# A nanobody against a cyanobacterial lipocalin-like protein

A glutamate projects from a strand of the target, a lipocalin-like domain-containing protein from Cyanophyceae, offering a binder negative charge, hydrogen-bonding groups and a short stretch of hydrocarbon to lean on.

Target sequence: MTQGTEMTDSIVSKDALVGTWKLVEVKSVDNQQKISYPYGENPVGYTIYTQEGYMSSSIIMRNRLGLGLPIQEIFNMAYGGKAKITNLFKYLRATVRYIQAGNKYASYICKYEIRDNKLIYHIEVSLVPDFIGTDLEMAFEISEDTLVITRLYGDNKDNSVIASWQRVS

Starting nanobody (VHH): EVQLVESGGGLVQPGGSLRLSCAASGFTFDIYRMSWVRQAPGKGLEWIGRIRITGSTIYNPSLQSLVTISRDNSKNTLYLQMNSLRAEDTATYYCARENQFSNHMDYWGQGTTVTVSS

Computed backbone of the complex, before any changes:
Amino acid sequence: MTQGTEMTDSIVSKDALVGTWKLVEVKSVDNQQKISYPYGENPVGYTIYTQEGYMSSSIIMRNRLGLGLPIQEIFNMAYGGKAKITNLFKYLRATVRYIQAGNKYASYICKYEIRDNKLIYHIEVSLVPDFIGTDLEMAFEISEDTLVITRLYGDNKDNSVIASWQRVS
Amino acid sequence: EVQLVESGGGLVQPGGSLRLSCAASGFTFDIYRMSWVRQAPGKGLEWIGRIRITGSTIYNPSLQSLVTISRDNSKNTLYLQMNSLRAEDTATYYCARENQFSNHMDYWGQGTTVTVSS
């Protein structure tokens, strides 16, 4: 490893990240090298990095099942309208479908920085409330119009989530 | 089981060119960075370069003009093209898989020997 001390990647500046990126693929690889697609094989998403040090990201699976309620009733639920008990089954079904739709949606806004060639997100807004106030550390690579972000997970950090992005701007 | 198998080595005259291949199996090739490393007889390991998941490359500055690294993810194969070979390029050439978060190389091939001789 004596010559390995010169094998570091180029330092990537924040300017290279700034802009809008469109999601191409999210795949997960478990510790047995099995591939899965947590947001389907054709996900939709955008990530935006600003010069001021903020980022915003939203990722969804296509064709998530709707709640099965009229749009006005959904607005009532969101803005303080009372649910009617006259059809409890419809309400319970909508609740389950809401959870399912949310499990196929990733959304957060963070302050971001690059430290030791890693991308660090300081999460300020998140679909999952438990992430607010936490940090997320990811490996990343940029090549002009391509960004690849890798997060390890699992007890031994032997599972990977890899998201590939294409530059829009 | 992770396997890396280099091929394409052999005898070449000074000034010649050679393309080495590294066949990968037992892992998801396209999500790993890959490196080439060489060892001249009686010498230590010398890092040649890295190809990243994006396909971009980073080279040892002393070798940059002589080598090109590429990959074909559909064939799970890593390549090293060497041009204008010199006697000092005689070495065993290894491919290696890099850890997904660091520059540490966790699996190595057996190596293929290149001899540059007039």
């Amino acid at each position: 490893m004596t010559q390995g001390t010169e094998m570091t990647d180029s330092i990537v500046s924040k300017d290279a990240l700034v802009g809008t990126w469109k999601l191409v693929e999210v795949k997960s690889v478990d510790n047995q090298q099995k591939i899965s697609y947590p947001y389907g094989e054709n996900p939709v998403g955008y990530t935006i990095y600003t010069q001021e040090g903020y980022m915003s990201s939203s990722i969804i699976m296509r064709n998530r099942l709707g709640l099965g309620l009229p749009i006005q009733e959904i607005f009532n639920m969101a803005y303080g309208g009372k649910a009617k008990i006259t059809n409890l089954f419809k309400y319970l079904r909508a609740t389950v479908r809401y959870i399912q739709a949310g499990n196929k949606y990733a959304s957060y806004i963070c302050k971001y920085e690059i430290r030791d060639n890693k991308l660090i997100y300081h999460i300020e807004v998140s679909l999952v409330p438990d992430f607010i106030g936490t940090d997320l550390e990811m490996a990343f690579e940029i090549s002009e119009d391509t960004l690849v972000i890798t997060r390890l997970y699992g007890d031994n950090k032997d599972n990977s989530v890899i998201a590939s992005w294409q530059r829009v701007s | 089981e992770v396997q890396l198998v280099e091929s394409g080595g052999g005898l070449v005259q000074p000034g010649g060119s050679l393309r080495l291949s590294c066949a990968a199996s037992g892992f998801t090739f396209d999500i790993y960075r890959m490196s080439w490393v060489r060892q001249a007889p009686g010498k230590g390991l010398e890092w040649i370069g890295r190809i990243r998941i994006t396909g971009s490359t980073i080279y040892n500055p002393s070798l940059q003009s002589l080598v090109t690294i590429s990959r074909d993810n559909s064939k799970n194969t890593l390549y090293l093209q060497m041009n204008s070979l010199r006697a000092e390029d005689t070495a065993t050439y290894y491919c290696a898989r890099e850890n997904q978060f660091s520059n540490h190389m966790d699996y190595w091939g057996q190596g293929t020997t290149v001899t540059v001789s007039s």

Numbering is sequential along each chain, with no antibody scheme. The glutamate is target Glu141, met at the start by binder Arg33 in CDR1 and by Arg52, Ile53 and Thr54 in CDR2. All structures and binding changes here are computed, not measured. Each mutant is made from the running best and compared with it.

## The CDR2 flank and CDR1

What does Ile58Lys do in the binder's CDR2?

Prediction: The mutant is predicted to bind worse. Ile58 rests against target Asp9, so lysine might seem a natural partner, but the mutant cannot be placed reliably on the target, leaving the loss unexplained.

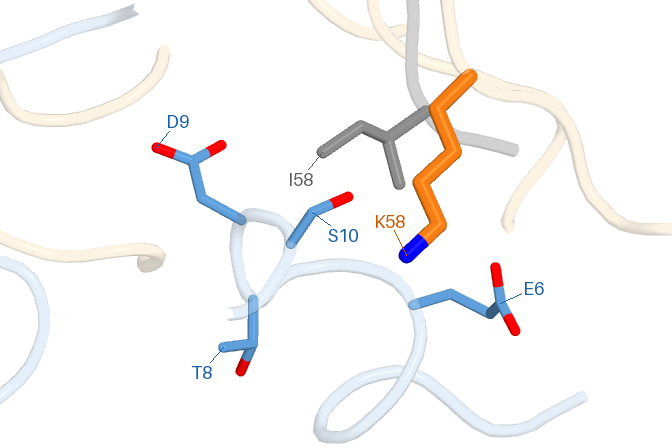
Ile58Lys, with the old side chain gray, the new one orange, and target Glu6, Thr8, Asp9 and Ser10 blue. The close-ups each come from a single predicted structure, whose polar contacts are dashed; the text follows the consensus of the predictions, so the two can differ.

How does Ile31Tyr fare in CDR1?

Prediction: Worse binding is expected, and the start remains the running best. Ile31 makes hydrophobic contact with target Val29 and Ile162. Tyrosine may be too bulky there, though no dependable structure shows this.

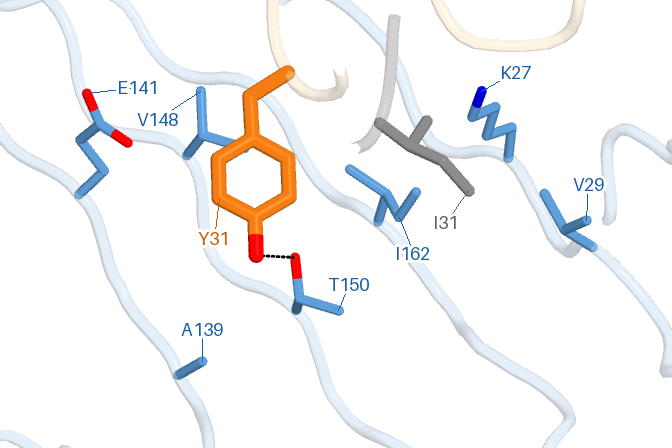
Ile31Tyr among target residues including Lys27, Val29 and Ile162.

## The strand bearing Glu141

What follows from Arg52Tyr/Phe101Met, in CDR2 and CDR3?

Prediction: The pair is predicted to bind better and becomes the running best. Tyr52 stays against target Glu141 but loses arginine's hydrogen bond to the Ile142 backbone. Met101 keeps phenylalanine's contacts with target Met138, Ala139 and Leu152, dropping Lys118 and Arg151, while binder Gln100 gains target Thr150. Flexible methionine may fit this hydrophobic patch more easily, but the comparison cannot separate the mutations.

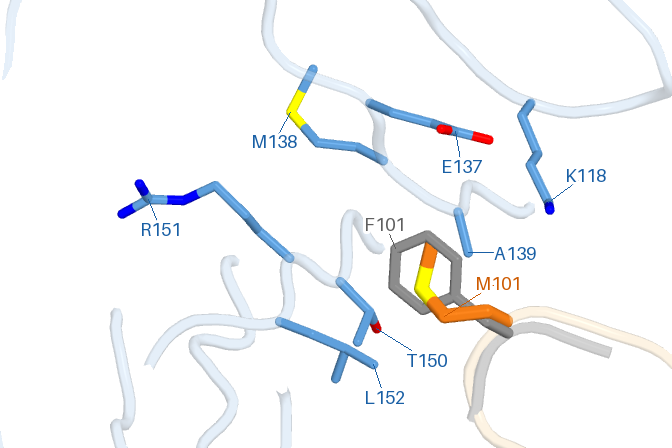
Phe101Met beside target Lys118, Met138, Ala139 and Leu152.

And Tyr52His, which exchanges one ring for another?

Prediction: It is predicted to bind far worse, so tyrosine stays. The smaller ring might not reproduce tyrosine's contact with target Glu141, but the modelled complex is too uncertain to tell.

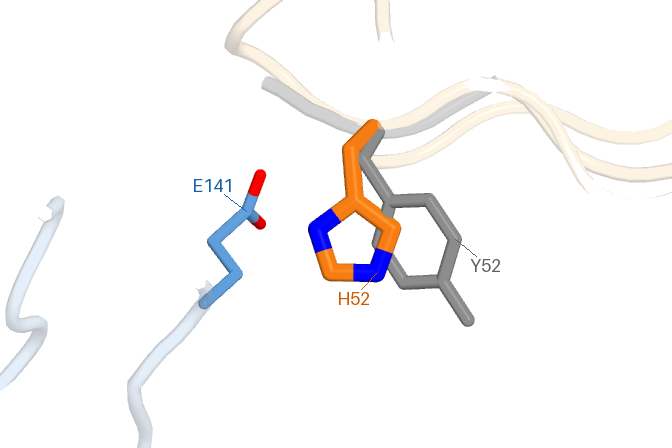
Tyr52His laid onto the earlier design's pose, beside target Glu141.

What happens with Thr54Ile?

Prediction: Predicted binding is better, and Ile54 is carried forward. It preserves threonine's backbone hydrogen bond to target Glu141 and its contacts with Glu141, Ser143 and Val148, and adds Ile142. Both side chains branch at the beta carbon, but isoleucine's extra hydrocarbon probably covers this surface more fully.

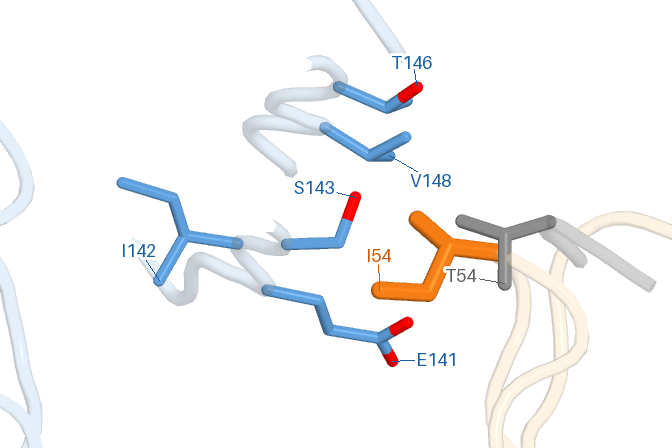
Thr54Ile with target Glu141, Ile142, Ser143, Thr146 and Val148.

## The patches around Val29 and Ser160

How does CDR1 respond to Thr28Val?

Prediction: This mutant is expected to bind better and is the new running best. Thr28 touches target Val29 and hydrogen-bonds to Gln33 through both side chain and backbone. Valine keeps the backbone bond and nestles against Val29, Gln33 and Ile35, suggesting that a methyl suits this patch better than a hydroxyl. Binder Phe27 also gains contact with target Gln33, and binder Tyr52 a hydrogen bond to target Asp9.

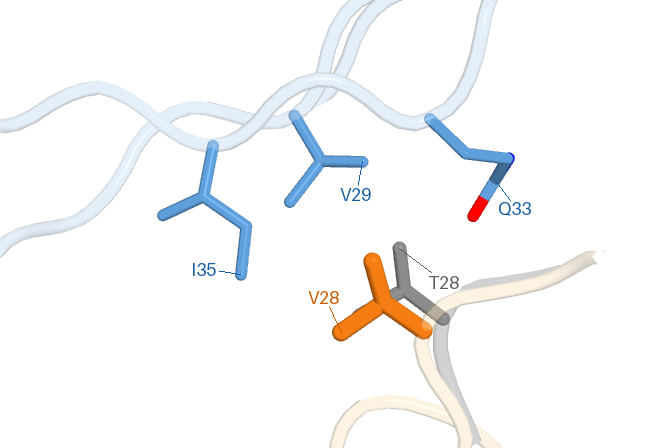
Thr28Val with target Val29, Gln33 and Ile35.

What does Gln100Met do in CDR3?

Prediction: Modelled binding is worse. Gln100 lies against target Thr150 and hydrogen-bonds to Ser160. Methionine touches both, plus Leu152, but loses the bond, which the added contact apparently cannot repay. Binder Trp47 also leaves target Thr8.

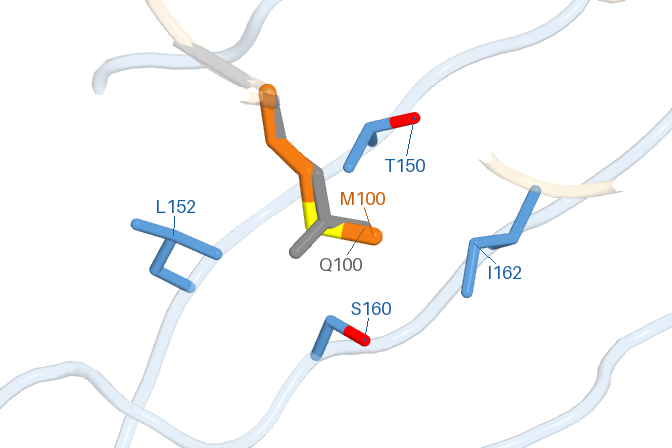
Gln100Met with target Thr150, Leu152, Ser160 and Ile162.

## The CDR2 tip and CDR3

What is the effect of Ile54Trp?

Prediction: The mutant is predicted to bind far worse. In the running best, Ile54 touches target Glu141, Ile142, Ser143, Thr146 and Val148. Tryptophan retains only Thr146 and Val148, and the backbone bond to Glu141 disappears. The nanobody shifts, and its Ile53 loses target Val148. The large ring probably does not fit.

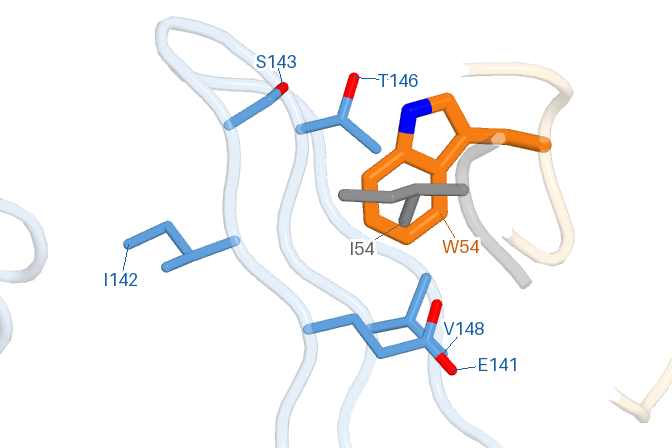
Ile54Trp with target Glu141, Ile142, Ser143, Thr146 and Val148.

How does Glu98Asp/Asn103Gln, shortening one side chain and lengthening another, compare?

Prediction: Far worse binding is expected. Glu98 only grazes target Met7, and Asp98 has no lasting partner. Asn103 touches target Met7 and hydrogen-bonds to Asp9, whereas Gln103 turns to Lys118 and the Asp116 backbone. Among other rearrangements, binder Gln100 loses its bond to target Ser160. Either mutation could be disturbing CDR3.

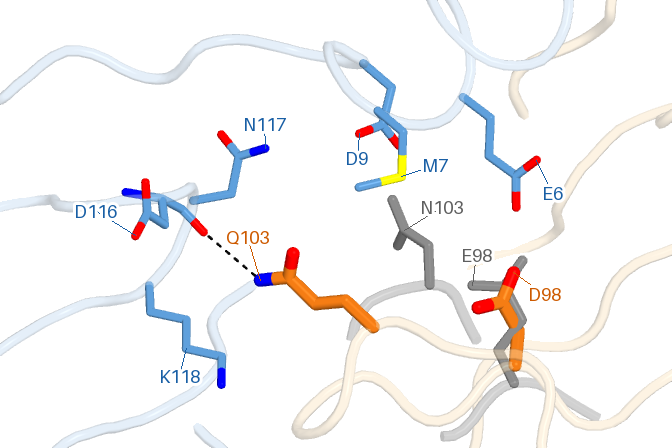
Glu98Asp/Asn103Gln near target Met7, Asp9, Asp116 and Lys118.

What about Ile53His/Ile54Lys?

Prediction: The pair is predicted to bind far worse. Both isoleucines contact target Glu141 and Val148 and bond to Glu141 through their backbones. Polar replacements plausibly spoil that close fit despite the nearby negative charge, but the mutant yields no trustworthy arrangement to inspect.

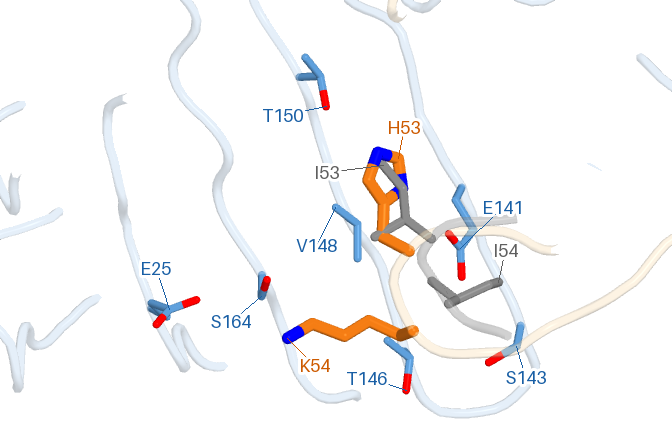
Ile53His/Ile54Lys near target Glu141, Ser143, Thr146 and Val148.

Where does Gln100Val/Asn103His rank?

Prediction: It is computed to bind worse. Val100 keeps target Thr150 but lacks the bond to Ser160. His103 retains asparagine's bond to target Asp9 while losing Met7, and binder Trp47 loses target Thr8. Either mutation may contribute.

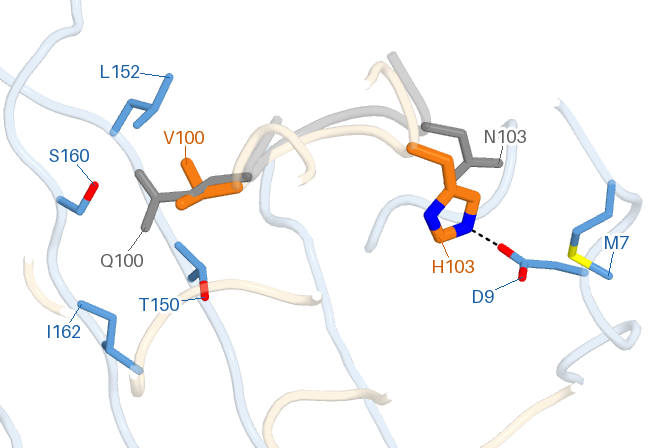
Gln100Val/Asn103His with target Met7, Asp9, Thr150 and Ser160.

## CDR1 and CDR2 across the strands

What changes with Ile31Leu, a swap between isomers?

Prediction: Predicted binding is worse. Isoleucine spans target Val29 and Ile162, while leucine reaches only Ile162. Binder Val28 also loses target Val29, and binder Asp30 its salt bridge to target Lys27. Moving the branch point seems to unsettle the neighbouring CDR1 residues.

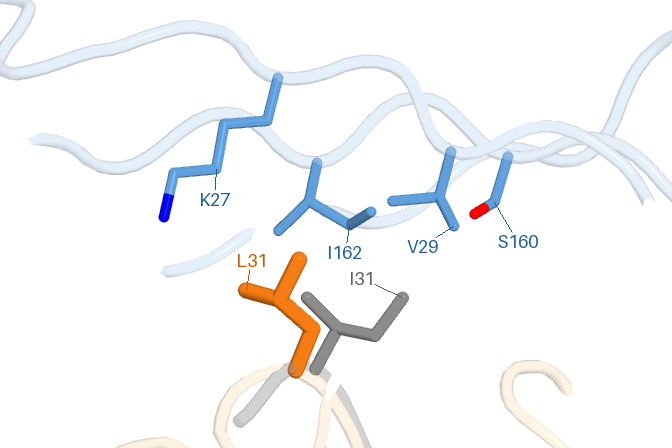
Ile31Leu with target Lys27, Val29, Ser160 and Ile162.

What happens when Tyr52Arg puts the starting residue back?

Prediction: The mutant is predicted to bind better and becomes the running best. Tyrosine's hydrogen bonds to target Asp9 and Ser10 give way to a salt bridge with Glu141 and a bond to the Ile142 backbone. Binder Arg50 gains a bond to the target Met7 backbone, although other contacts with target Thr8 and Asp9 lapse. Arginine's charge and reach appear to suit this spot, which suggests that Met101 drove the earlier paired gain.

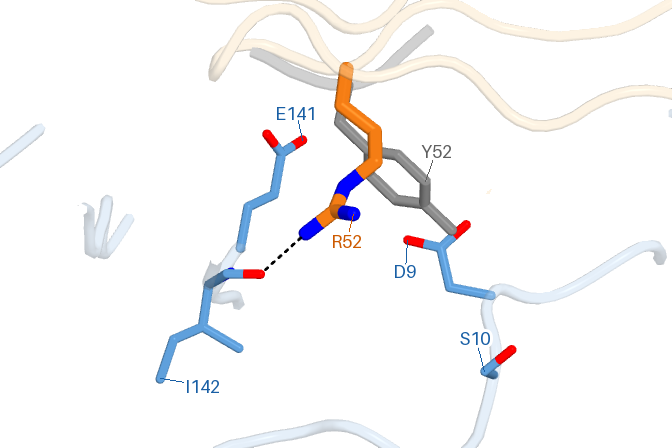
Tyr52Arg with target Asp9, Ser10, Glu141 and Ile142.

How does Arg52Ile compare?

Prediction: Worse binding is predicted, so arginine stays. Isoleucine still touches target Glu141 but forms neither the salt bridge nor the bond to Ile142, the likely source of the loss. Binder Trp47 and Arg50 also let go of target Met7.

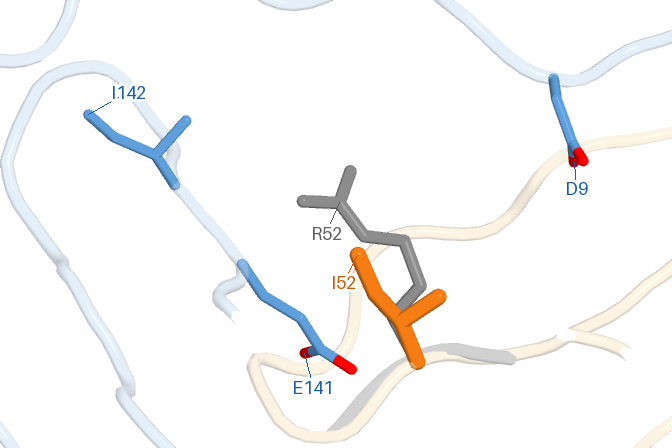
Arg52Ile with target Asp9, Glu141 and Ile142.

## CDR3 and neighbouring CDR1

What comes of Val28Ser/Gln100His?

Prediction: This mutant is expected to bind far worse. Ser28 keeps only target Ile35, losing valine's hold on Val29 and Gln33, though other binder residues take up Gln33. His100 touches target Thr150, Ser160 and Ile162 without glutamine's hydrogen bond. Both loops change, so neither mutation can be singled out.

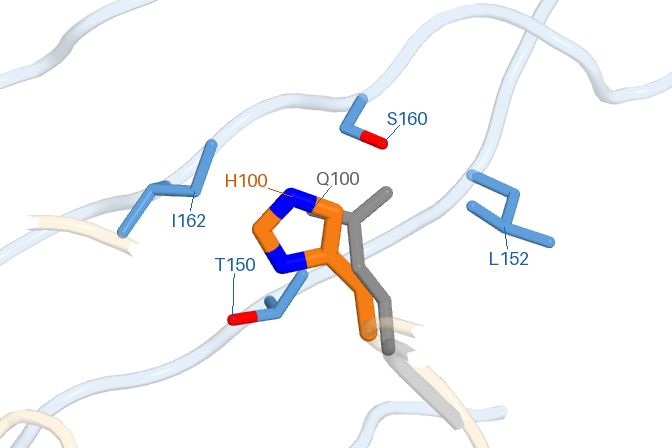
Gln100His with target Thr150, Leu152, Ser160 and Ile162.

And Gln100Ile/His104Glu?

Prediction: Modelled binding is worse. Ile100 keeps target Thr150 but gives up Leu152 and the bond to Ser160. Binder position 104 has no persistent target contact before or after, so the visible losses lie at position 100.

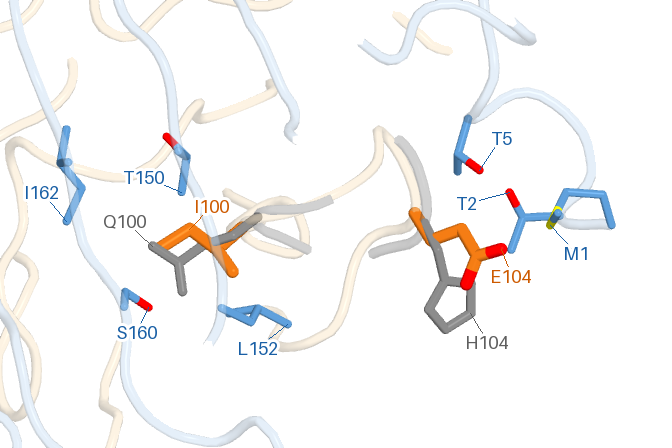
Gln100Ile/His104Glu with target residues including Thr5, Thr150, Leu152 and Ser160.

How does Ile31Phe/Gln100Asn fare?

Prediction: It is predicted to bind far worse. Phe31 adds target Lys27 and Ser28 to isoleucine's contacts, while Asn100 only brushes the surface and misses target Ser160. Binder Arg33 loses its salt bridge to target Glu141. The amide may be too short, the ring too large, or both.

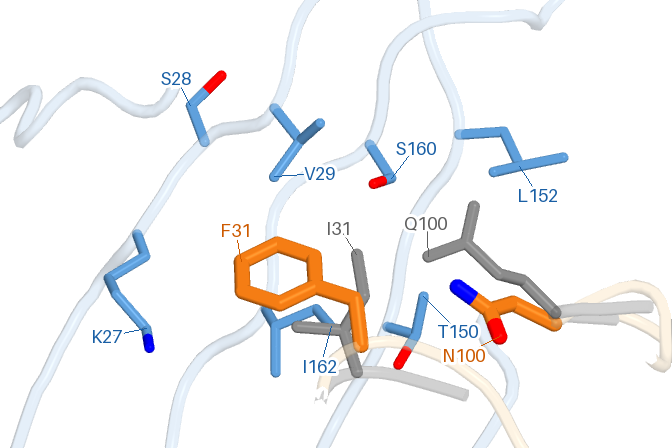
Ile31Phe/Gln100Asn with target Lys27, Val29, Thr150, Ser160 and Ile162.

What does His104Glu do alone?

Prediction: Predicted binding is about the same, and the running best keeps histidine. Neither side chain engages the target steadily, though binder Met105 gains contact with target Met7. This points to Gln100Ile as the cause of the loss in Gln100Ile/His104Glu.

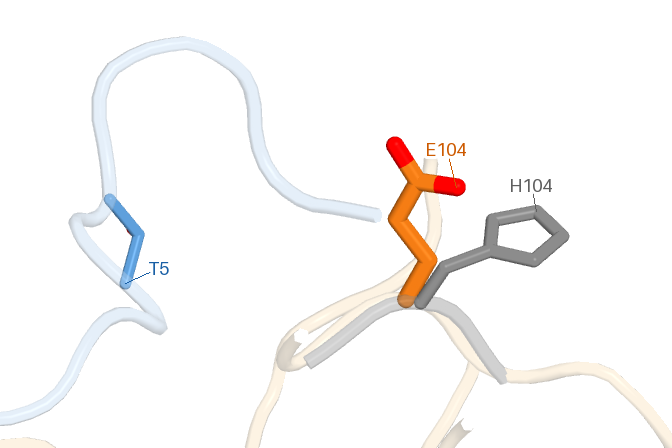
His104Glu with target Thr5.

## The whole interface

The best design overall carries Thr28Val/Thr54Ile/Phe101Met. It is predicted to bind far better than the start, with a confidently modelled interface.

Final sequence: EVQLVESGGGLVQPGGSLRLSCAASGFVFDIYRMSWVRQAPGKGLEWIGRIRIIGSTIYNPSLQSLVTISRDNSKNTLYLQMNSLRAEDTATYYCARENQMSNHMDYWGQGTTVTVSS

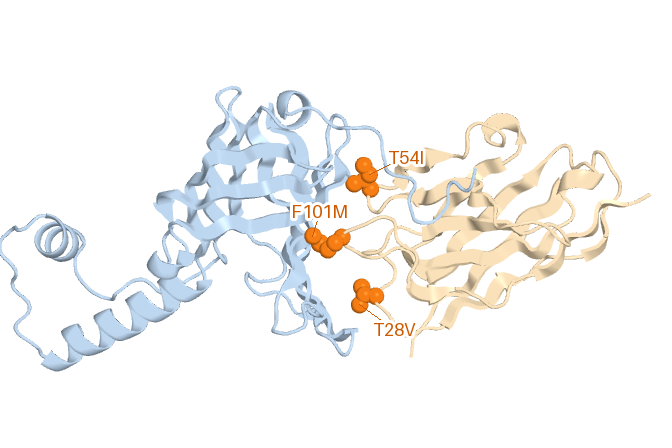
The final complex, with the target pale blue, the binder pale orange and the side chains that differ from the start as orange spheres.

Around target Glu141, the predictions favor arginines at binder positions 33 and 52 for salt bridges, and isoleucines at 53 and 54 that cover target Val148 while their backbones bond to the glutamate. In CDR1 they favor compact, beta-branched hydrophobic residues, Val28 and Ile31, against target Val29. In CDR3 they favor Gln100, whose amide reaches target Ser160, and probably Met101 over target Met138, Ala139 and Leu152. Support for binder Arg33 comes from contacts alone, and positions 53 and 101 change only in paired mutations.

The predictions argue against tyrosine or leucine at binder position 31, uncharged replacements at 52, tryptophan at 54, a polar pair at 53 and 54, lysine at 58, and side chains at 100 that give up the hydrogen bond to target Ser160.